# Minibinder design against a bacterial HTH marR-type domain-containing protein

The target is an HTH marR-type domain-containing protein from bacteria.

Target sequence: MELTCKWITLANRYYYMYLAKALAPYGINTSQYLFIAVLCREPGITQDKLPERIGINKSNVTRVLAQLEEAGFIRRESNPQDKRTTTVHPTQRAYEAYPHIMKVVAEWDAATTSMFSEEEKQTLQAQLRRLAQSAREYRGQGEARTGGEVEEG

Starting binder sequence: SKMSKQFKEALEFFLEGFINMVSFYLREEKNASPEEREEMLKRLLKNFQIYREVFQILIKAEKKRKKQ

Folding the sequences together gives this model.
Amino acid sequence: MELTCKWITLANRYYYMYLAKALAPYGINTSQYLFIAVLCREPGITQDKLPERIGINKSNVTRVLAQLEEAGFIRRESNPQDKRTTTVHPTQRAYEAYPHIMKVVAEWDAATTSMFSEEEKQTLQAQLRRLAQSAREYRGQGEARTGGEVEEG
Amino acid sequence: SKMSKQFKEALEFFLEGFINMVSFYLREEKNASPEEREEMLKRLLKNFQIYREVFQILIKAEKKRKKQ
Repeated sequence: MELTCKWITLANRYYYMYLAKALAPYGINTSQYLFIAVLCREPGITQDKLPERIGINKSNVTRVLAQLEEAGFIRRESNPQDKRTTTVHPTQRAYEAYPHIMKVVAEWDAATTSMFSEEEKQTLQAQLRRLAQSAREYRGQGEARTGGEVEEG
Repeated sequence: SKMSKQFKEALEFFLEGFINMVSFYLREEKNASPEEREEMLKRLLKNFQIYREVFQILIKAEKKRKKQ
């Protein structure tokens, strides 16, 4: 019996091995690249919106933002009228990295799906999108039921 | 001709990042010396070449789809 999670885990493991190697020249690790991509598309997004946008918990967002800030990829600004609202802004270093991230991701996708027909690619993408949305909803239901913030280990 | 949903979404991500990058450079140049502006332009042009490479990957994928 094969569960879908086996193939998701295996494909993601090889994807991240590729990303780690391909992004290292730009000073980016695999925990950081999605943050840079999102921030370059939405400069000034508030920090509190990033957990949902990235799909990781708040404490991991805080940790990765600190790493990105230390590495010079972002800066953060407190709202003078409301210090609870922190905006996150990419730097020149982030903007220079962004097209390389796009290239690396696009190259892997093209190479690893080259054996699929166009119909097969469309079906695969549609079903993966549905699975990601279902997984997001399931996680949100678990967090609501536990009655408080749940940290991912 | 008709664009796939996948190509349209990728193109939108491409354009959003590109526009925001150009806007960032325009804001940064306001306080730059002429020498600093020249260096910023060189870095921007180098970065545009990578965007062009990404665009070619997207176009190649879309052309392959249309041959179906």

All structures and binding effects described here are computed, not measured.

## The central patch and its edges

The first mutant is F14->L, and its predicted effect is strongly positive. This position in the binder's helix 1 lies against target M102 both before and after the swap. Nearby, binder E16 trades its salt bridge to target R41 for simple packing. Leucine may fit the methionine better than a rigid ring does, though the contacts do not explain so large a gain. This mutant becomes the template, the best design so far, on which new swaps are made.

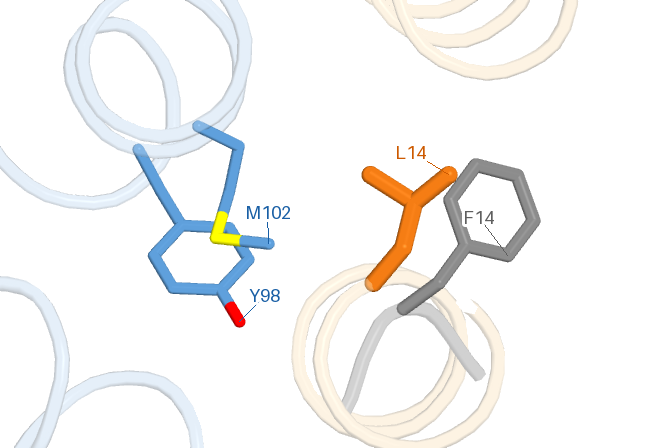
F14->L beside target Y98 and M102, with the old side chain in gray, the new one in orange and target residues in blue. Only one of the repeated predictions is pictured each time, with dashes for its possible hydrogen bonds; only those that persist from model to model count as bonds in the text.

With Y51->I, predicted affinity is much lower. The tyrosine, in the binder's helix 2, covers target Y98 and P99, while isoleucine reaches only P99. Binder E16 recovers its salt bridge, but that apparently cannot make up for losing the contact between two aromatic side chains. The template keeps Y51.

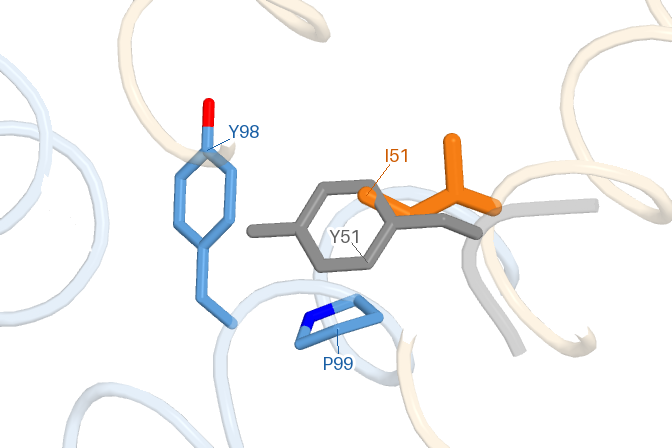
Y51->I beside target Y98 and P99.

R43->N/Q68->I is predicted to bind more weakly and is set aside. In helix 2, the salt bridge from binder R43 to target E96 becomes a neutral hydrogen bond. At the binder's C-terminus, Q68 loses its hydrogen bond to the backbone of target S114, and isoleucine finds no lasting contact. Either loss could be responsible.

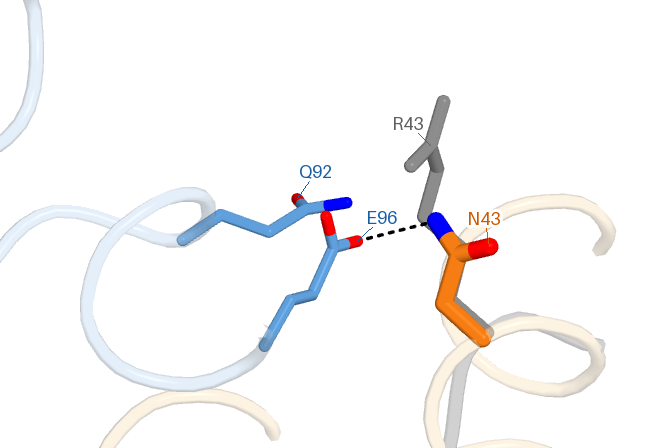
R43->N with target Q92 and E96.

For Q6->T/I50->V, the predicted effect is positive, and both swaps enter the template. Binder Q6, early in helix 1, rests on target K121 and Q125. Threonine keeps K121 and hydrogen-bonds to target E118 and Q122, while binder S4 also gains a hydrogen bond to E118. In helix 2, valine covers target P99 and H100 just as isoleucine does. A short hydroxyl side chain plausibly suits the polar surface around E118, but the effects of the two swaps cannot be separated.

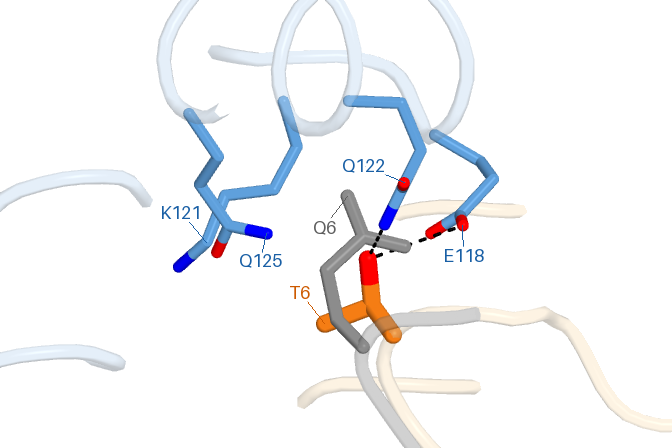
Q6->T among target E118, K121, Q122 and Q125.

## Helix 1 and the surface around target R41 and Y95

The mutant N20->I/R43->F is less likely to bind, by the model, and is not kept. Binder N20, midway along helix 1, hydrogen-bonds to the backbone of target C40 and R41 and packs against target P43 and Y95. Isoleucine has no polar side-chain atoms and touches only R41. Phenylalanine at binder position 43 leans on target E96 but cannot pair with its charge. Both swaps put hydrocarbon against polar groups, which probably accounts for the decline.

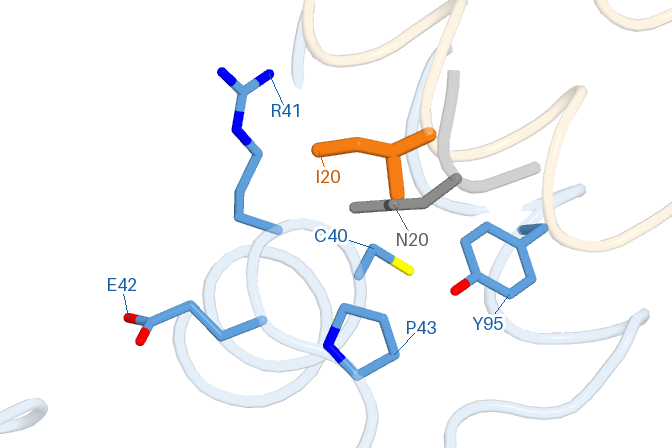
N20->I near target C40, R41, P43 and Y95.

Predicted affinity is far lower for N20->I/F24->M/N47->K/R65->K. The model cannot place this binder reliably, so only the old contacts can be read. Besides the N20 amide, the mutant gives up the ring of binder F24, which spans target T91, Q92 and Y95. It also alters the helix 2 residues facing target E96 and E118. No single swap can be blamed, and none is retained.

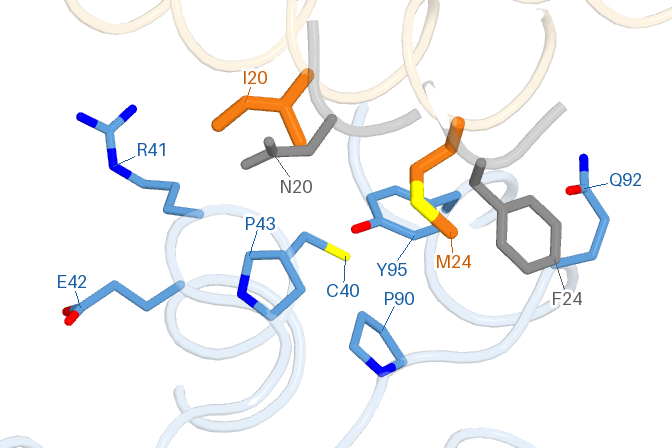
N20->I and F24->M near target C40, R41, P43, Q92 and Y95.

K5->H/Y51->W/E53->K/L58->V has a strongly negative predicted effect, leaving the template unchanged. Tryptophan still covers target Y98 and P99, and binder position 58 only grazes target A106 with either residue. Histidine keeps the contact that binder K5 makes with target Q122, but the backbone hydrogen bond to target E118 disappears. The clearest chemical change is at binder position 53, where a salt bridge to target K103 gives way to two neighboring lysines. Repulsion there is a plausible contributor.

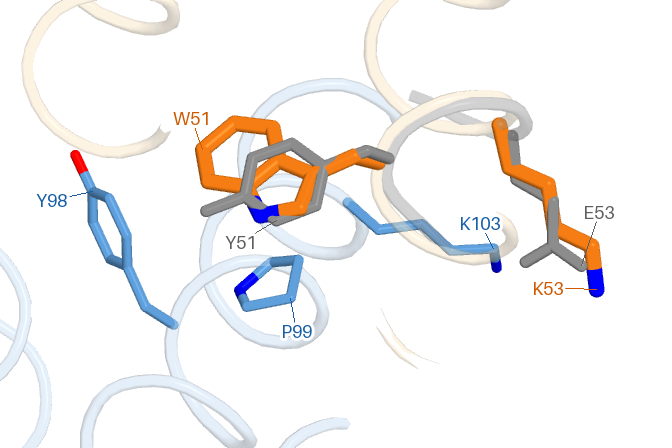
Y51->W and E53->K with target Y98, P99 and K103.

The pair K5->L/Q68->M is predicted to bind more weakly and is dropped. In the template, binder K5 touches target E118 and Q122, and binder Q68 lies along target S114, F116 and S117. Neither replacement holds a stable contact, and binder S4 also lets go of E118. These exposed ends seem better served by polar residues.

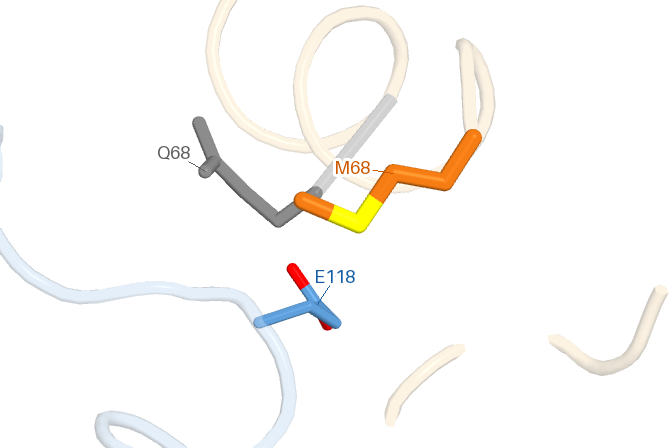
Q68->M and target E118, with the old binder superimposed on the new pose.

L14->R/E16->H/N20->H/F24->Y is far less likely to bind, by the model, and is discarded. No dependable binding arrangement emerges. The swaps run along one face of helix 1, bringing a charge to the position that meets target M102, removing the acid that pairs with target R41, and enlarging the N20 side chain next to the target backbone. Any of these could disturb the fit.

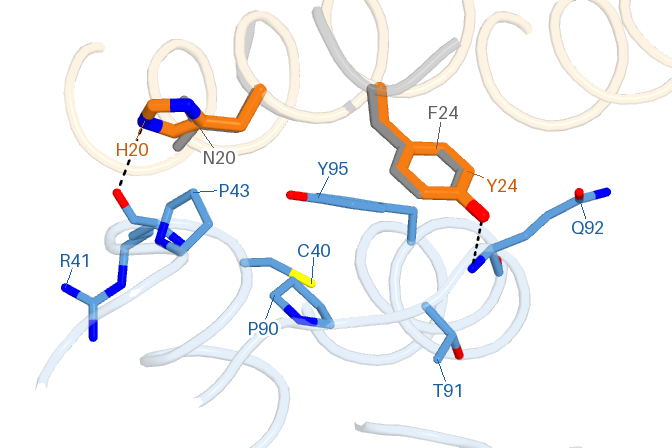
N20->H and F24->Y near target C40, R41, P43, T91, Q92 and Y95.

## Target E118 and the outer contacts

With S4->P/L14->A/E16->D/R65->L, predicted affinity is lower, so the template stands. Proline loses the serine's hydrogen bond to target E118, alanine hardly reaches target M102, and the shorter aspartate touches target R41 without forming a salt bridge. Near the end of helix 2, leucine gives up the arginine's salt bridge to E118 but packs along target F116, S117, E118 and K121 and makes a backbone hydrogen bond to E118. That broad contact may simply be outweighed by the losses elsewhere.

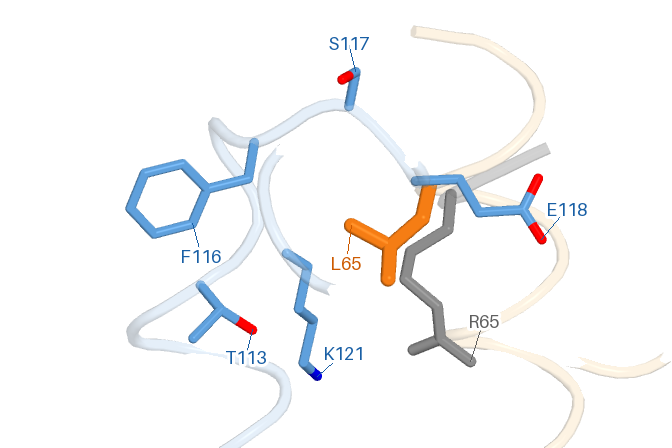
R65->L with target T113, F116, S117, E118 and K121.

On its own, R65->E has a negative predicted effect and is not adopted. Binder R65 sits by two opposite charges, pairing with target E118 while lying close to target K121. Glutamate switches the salt bridge to K121, but it loses packing on target S117 and K121 and still lies against the acidic E118. Gaining one charged partner here appears to mean accepting an unfavorable neighbor.

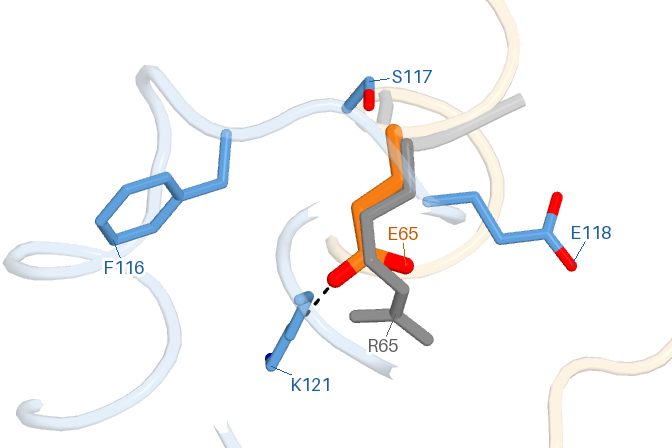
R65->E with target F116, S117, E118 and K121.

F24->Y leaves predicted affinity about the same, and the template keeps phenylalanine. Tyrosine covers the same target residues, T91, Q92 and Y95, and adds a hydrogen bond to the Q92 backbone. A new hydrogen bond need not be a gain, since the groups involved must give up bonds to water. The result also suggests that this swap alone does not explain the decline of the earlier mutant containing it.

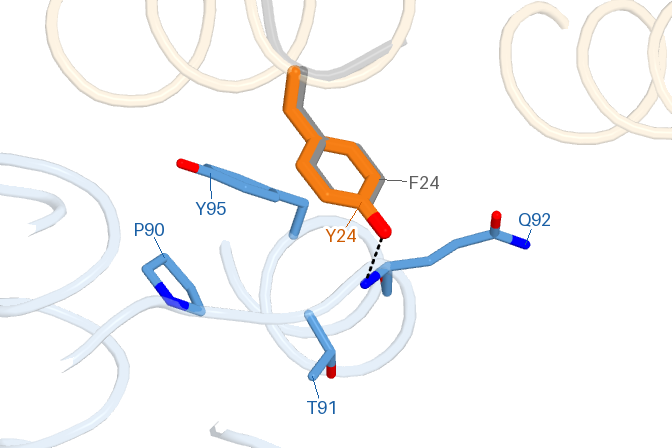
F24->Y beside target P90, T91, Q92 and Y95.

F13->A/F24->V/R43->H/R65->E is predicted to bind much more weakly and goes no further. In helix 1, alanine keeps the contacts of binder F13 with target R41 and Y98, though it offers far less surface. Valine at position 24 reaches only target Y95. Histidine reduces the salt bridge with target E96 to a hydrogen bond and packing, and this time binder E65 has no consistent partner. Removing two rings probably adds to the cost already seen for R65->E.

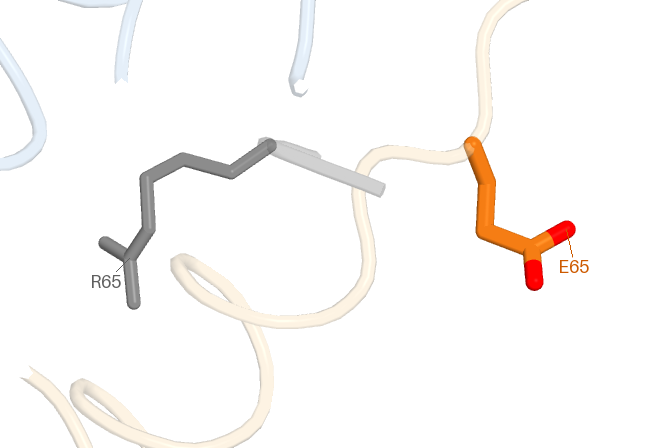
R65->E, with the old binder superimposed on the new pose and no target residue near enough to be drawn.

For E38->K/L41->K/N47->I/R65->A, predicted affinity is higher, and all four swaps join the template. Binder positions 38 and 41, in helix 2, make no sustained target contact before or after. Isoleucine at position 47 packs on target E96, as asparagine does. Alanine gives up the arginine's salt bridge but also its like-charge approach to target K121. Its backbone hydrogen-bonds to that of target E118, and binder K66 now packs on E118 too. A small residue may let the backbones meet, although changes in overall charge or helix stability could also contribute.

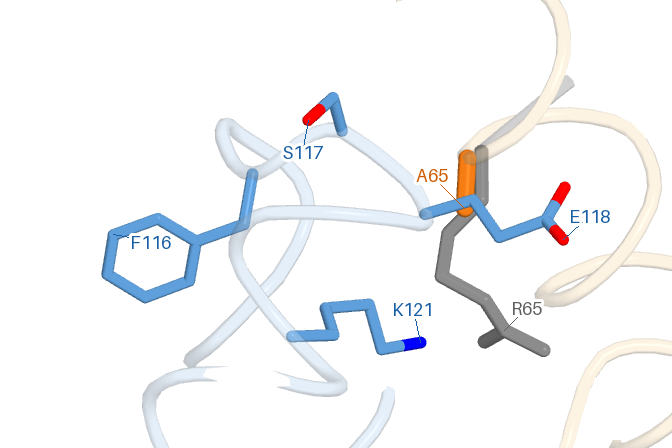
R65->A with target F116, S117, E118 and K121.

## The face along target Q92 to K103

The predicted effect of E9->N/R43->N/Y51->M/K64->L is strongly negative, and the template stays as it is. Binder E9 has only a marginal contact with target Q125 and R129 to lose, and position 64 stays on target S114. Binder R43, which in this template hydrogen-bonds to target Q92, becomes an asparagine bonded to target E96. Methionine at position 51 loses both target Y98 and P99. Given the result for Y51->I, that loss is the leading suspect.

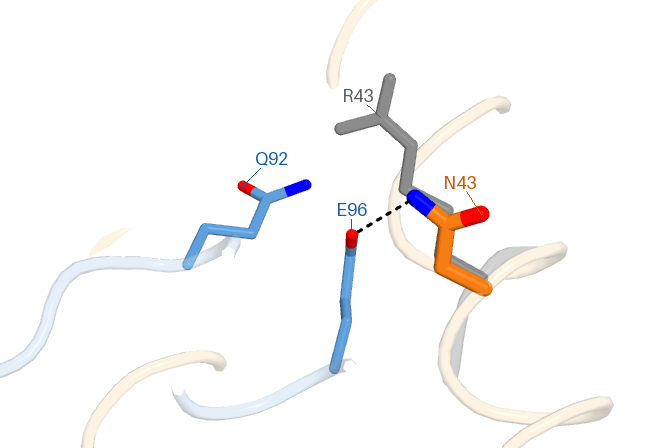
R43->N with target Q92 and E96.

Y51->T is predicted to bind more weakly, so tyrosine stays. Threonine loses target Y98 and only brushes P99. Keeping a hydroxyl is not enough, which points to the ring as the useful part. The contacts do not explain why the penalty is milder than for isoleucine on an earlier template.

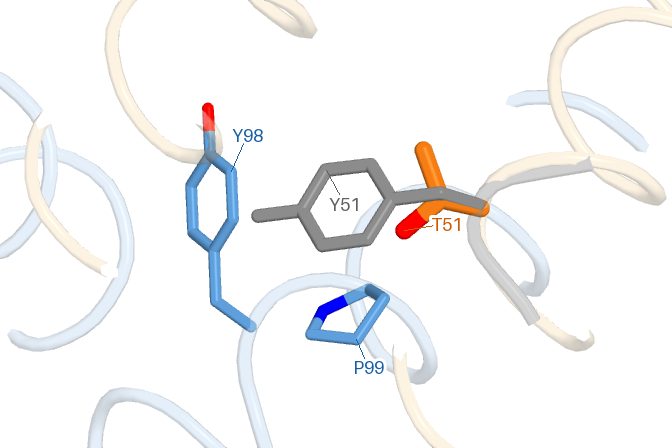
Y51->T beside target Y98 and P99.

Y25->F/Q68->N makes essentially no difference to predicted affinity and is not carried forward. In helix 1, phenylalanine retains the packing on target Q92 but loses the tyrosine's hydrogen bond to target E96. Asparagine preserves the contacts of binder Q68 and adds a hydrogen bond to the backbone of target F116. The changes may each be minor, or they may cancel.

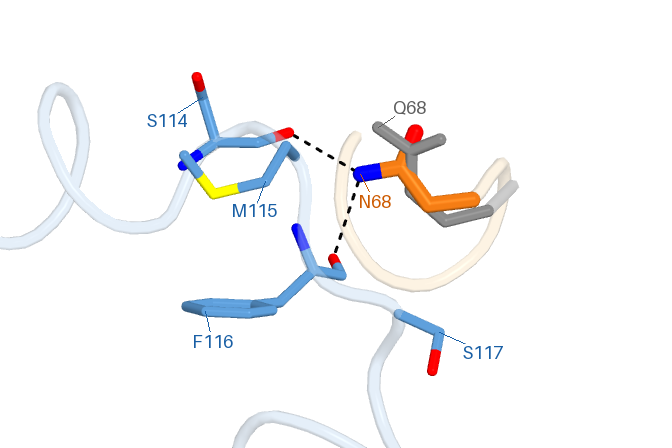
Y25->F/Q68->N seen at binder position 68, with target S114, M115, F116 and S117.

The mutant E9->M/V50->I/V54->W/L58->I is less likely to bind, by the model, and is left behind. Binder position 9 loses its faint contact, while positions 50 and 58 keep the same partners. Binder V54 sits on target M102 and K103, and tryptophan extends this to target Y98 and P99. However, binder L14 loses its packing on M102. The large ring may crowd the center, gaining contacts at a neighbor's expense.

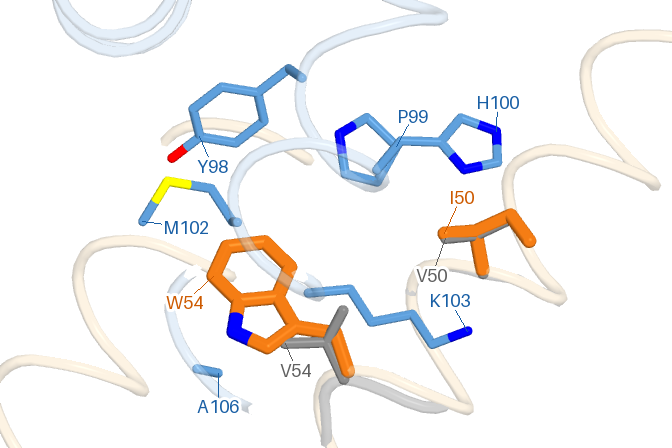
V54->W and V50->I with target Y98, P99, H100, M102, K103 and A106.

M21->I/N31->K gives lower predicted affinity and is not kept. Both methionine and isoleucine at binder position 21 pack on target Y95, while position 31, further along helix 1, has no regular partner. The contacts offer no explanation, though flexible methionine may fit the ring better than branched isoleucine.

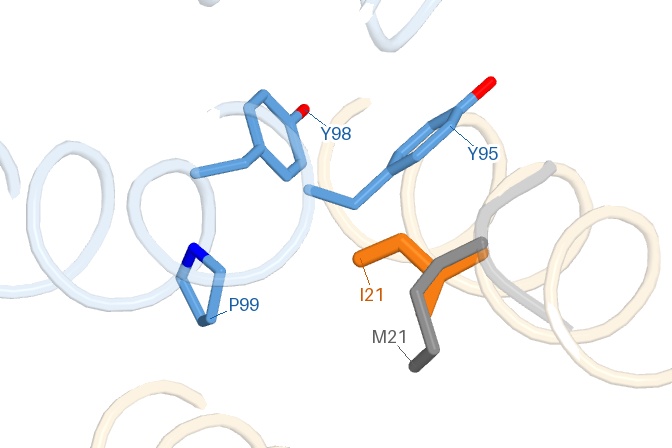
M21->I near target Y95, Y98 and P99.

## What this target wants from a binder

The best design carries Q6->T/F14->L/E38->K/L41->K/N47->I/I50->V/R65->A. It is predicted to bind much more tightly than the starting binder, and its interface is modelled with confidence.

Final binder sequence: SKMSKTFKEALEFLLEGFINMVSFYLREEKNASPEERKEMKKRLLKIFQVYREVFQILIKAEKKAKKQ

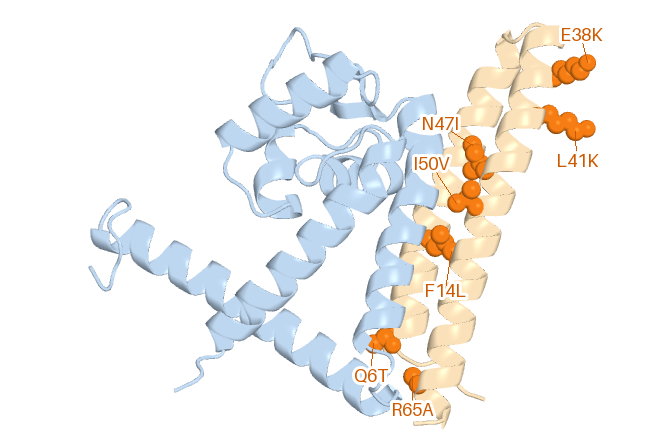
The whole final complex, with the target in pale blue, the binder in pale orange and side chains that differ from the start as orange spheres.

The predictions favor a closely fitted nonpolar center over target Y95, Y98, P99 and M102. Single swaps give the firmest evidence: leucine is preferred to phenylalanine at binder position 14, tyrosine to isoleucine or threonine at 51, and either phenylalanine or tyrosine serves at 24. Binder F13, M21, V50 and V54 complete this surface, although they are varied only in combination with other swaps.

Around the center, the favored designs keep polar partners. Binder N20 bonds to the backbone of target C40 and R41, binder E16 and E53 pair with target R41 and K103, and binder R43 meets target Q92 or E96. Near target S114 to Q122, the best design uses threonine at binder position 6, alanine at 65 and an amide side chain at 68.

The predictions argue against removing the ring at binder position 51 or placing an acid at 65. Less certainly, they disfavor a lysine facing target K103, a bulky residue at binder position 54, and nonpolar replacements for binder K5, N20, R43 or Q68. Extra contacts do not guarantee a predicted gain, so each should be weighed against what it displaces.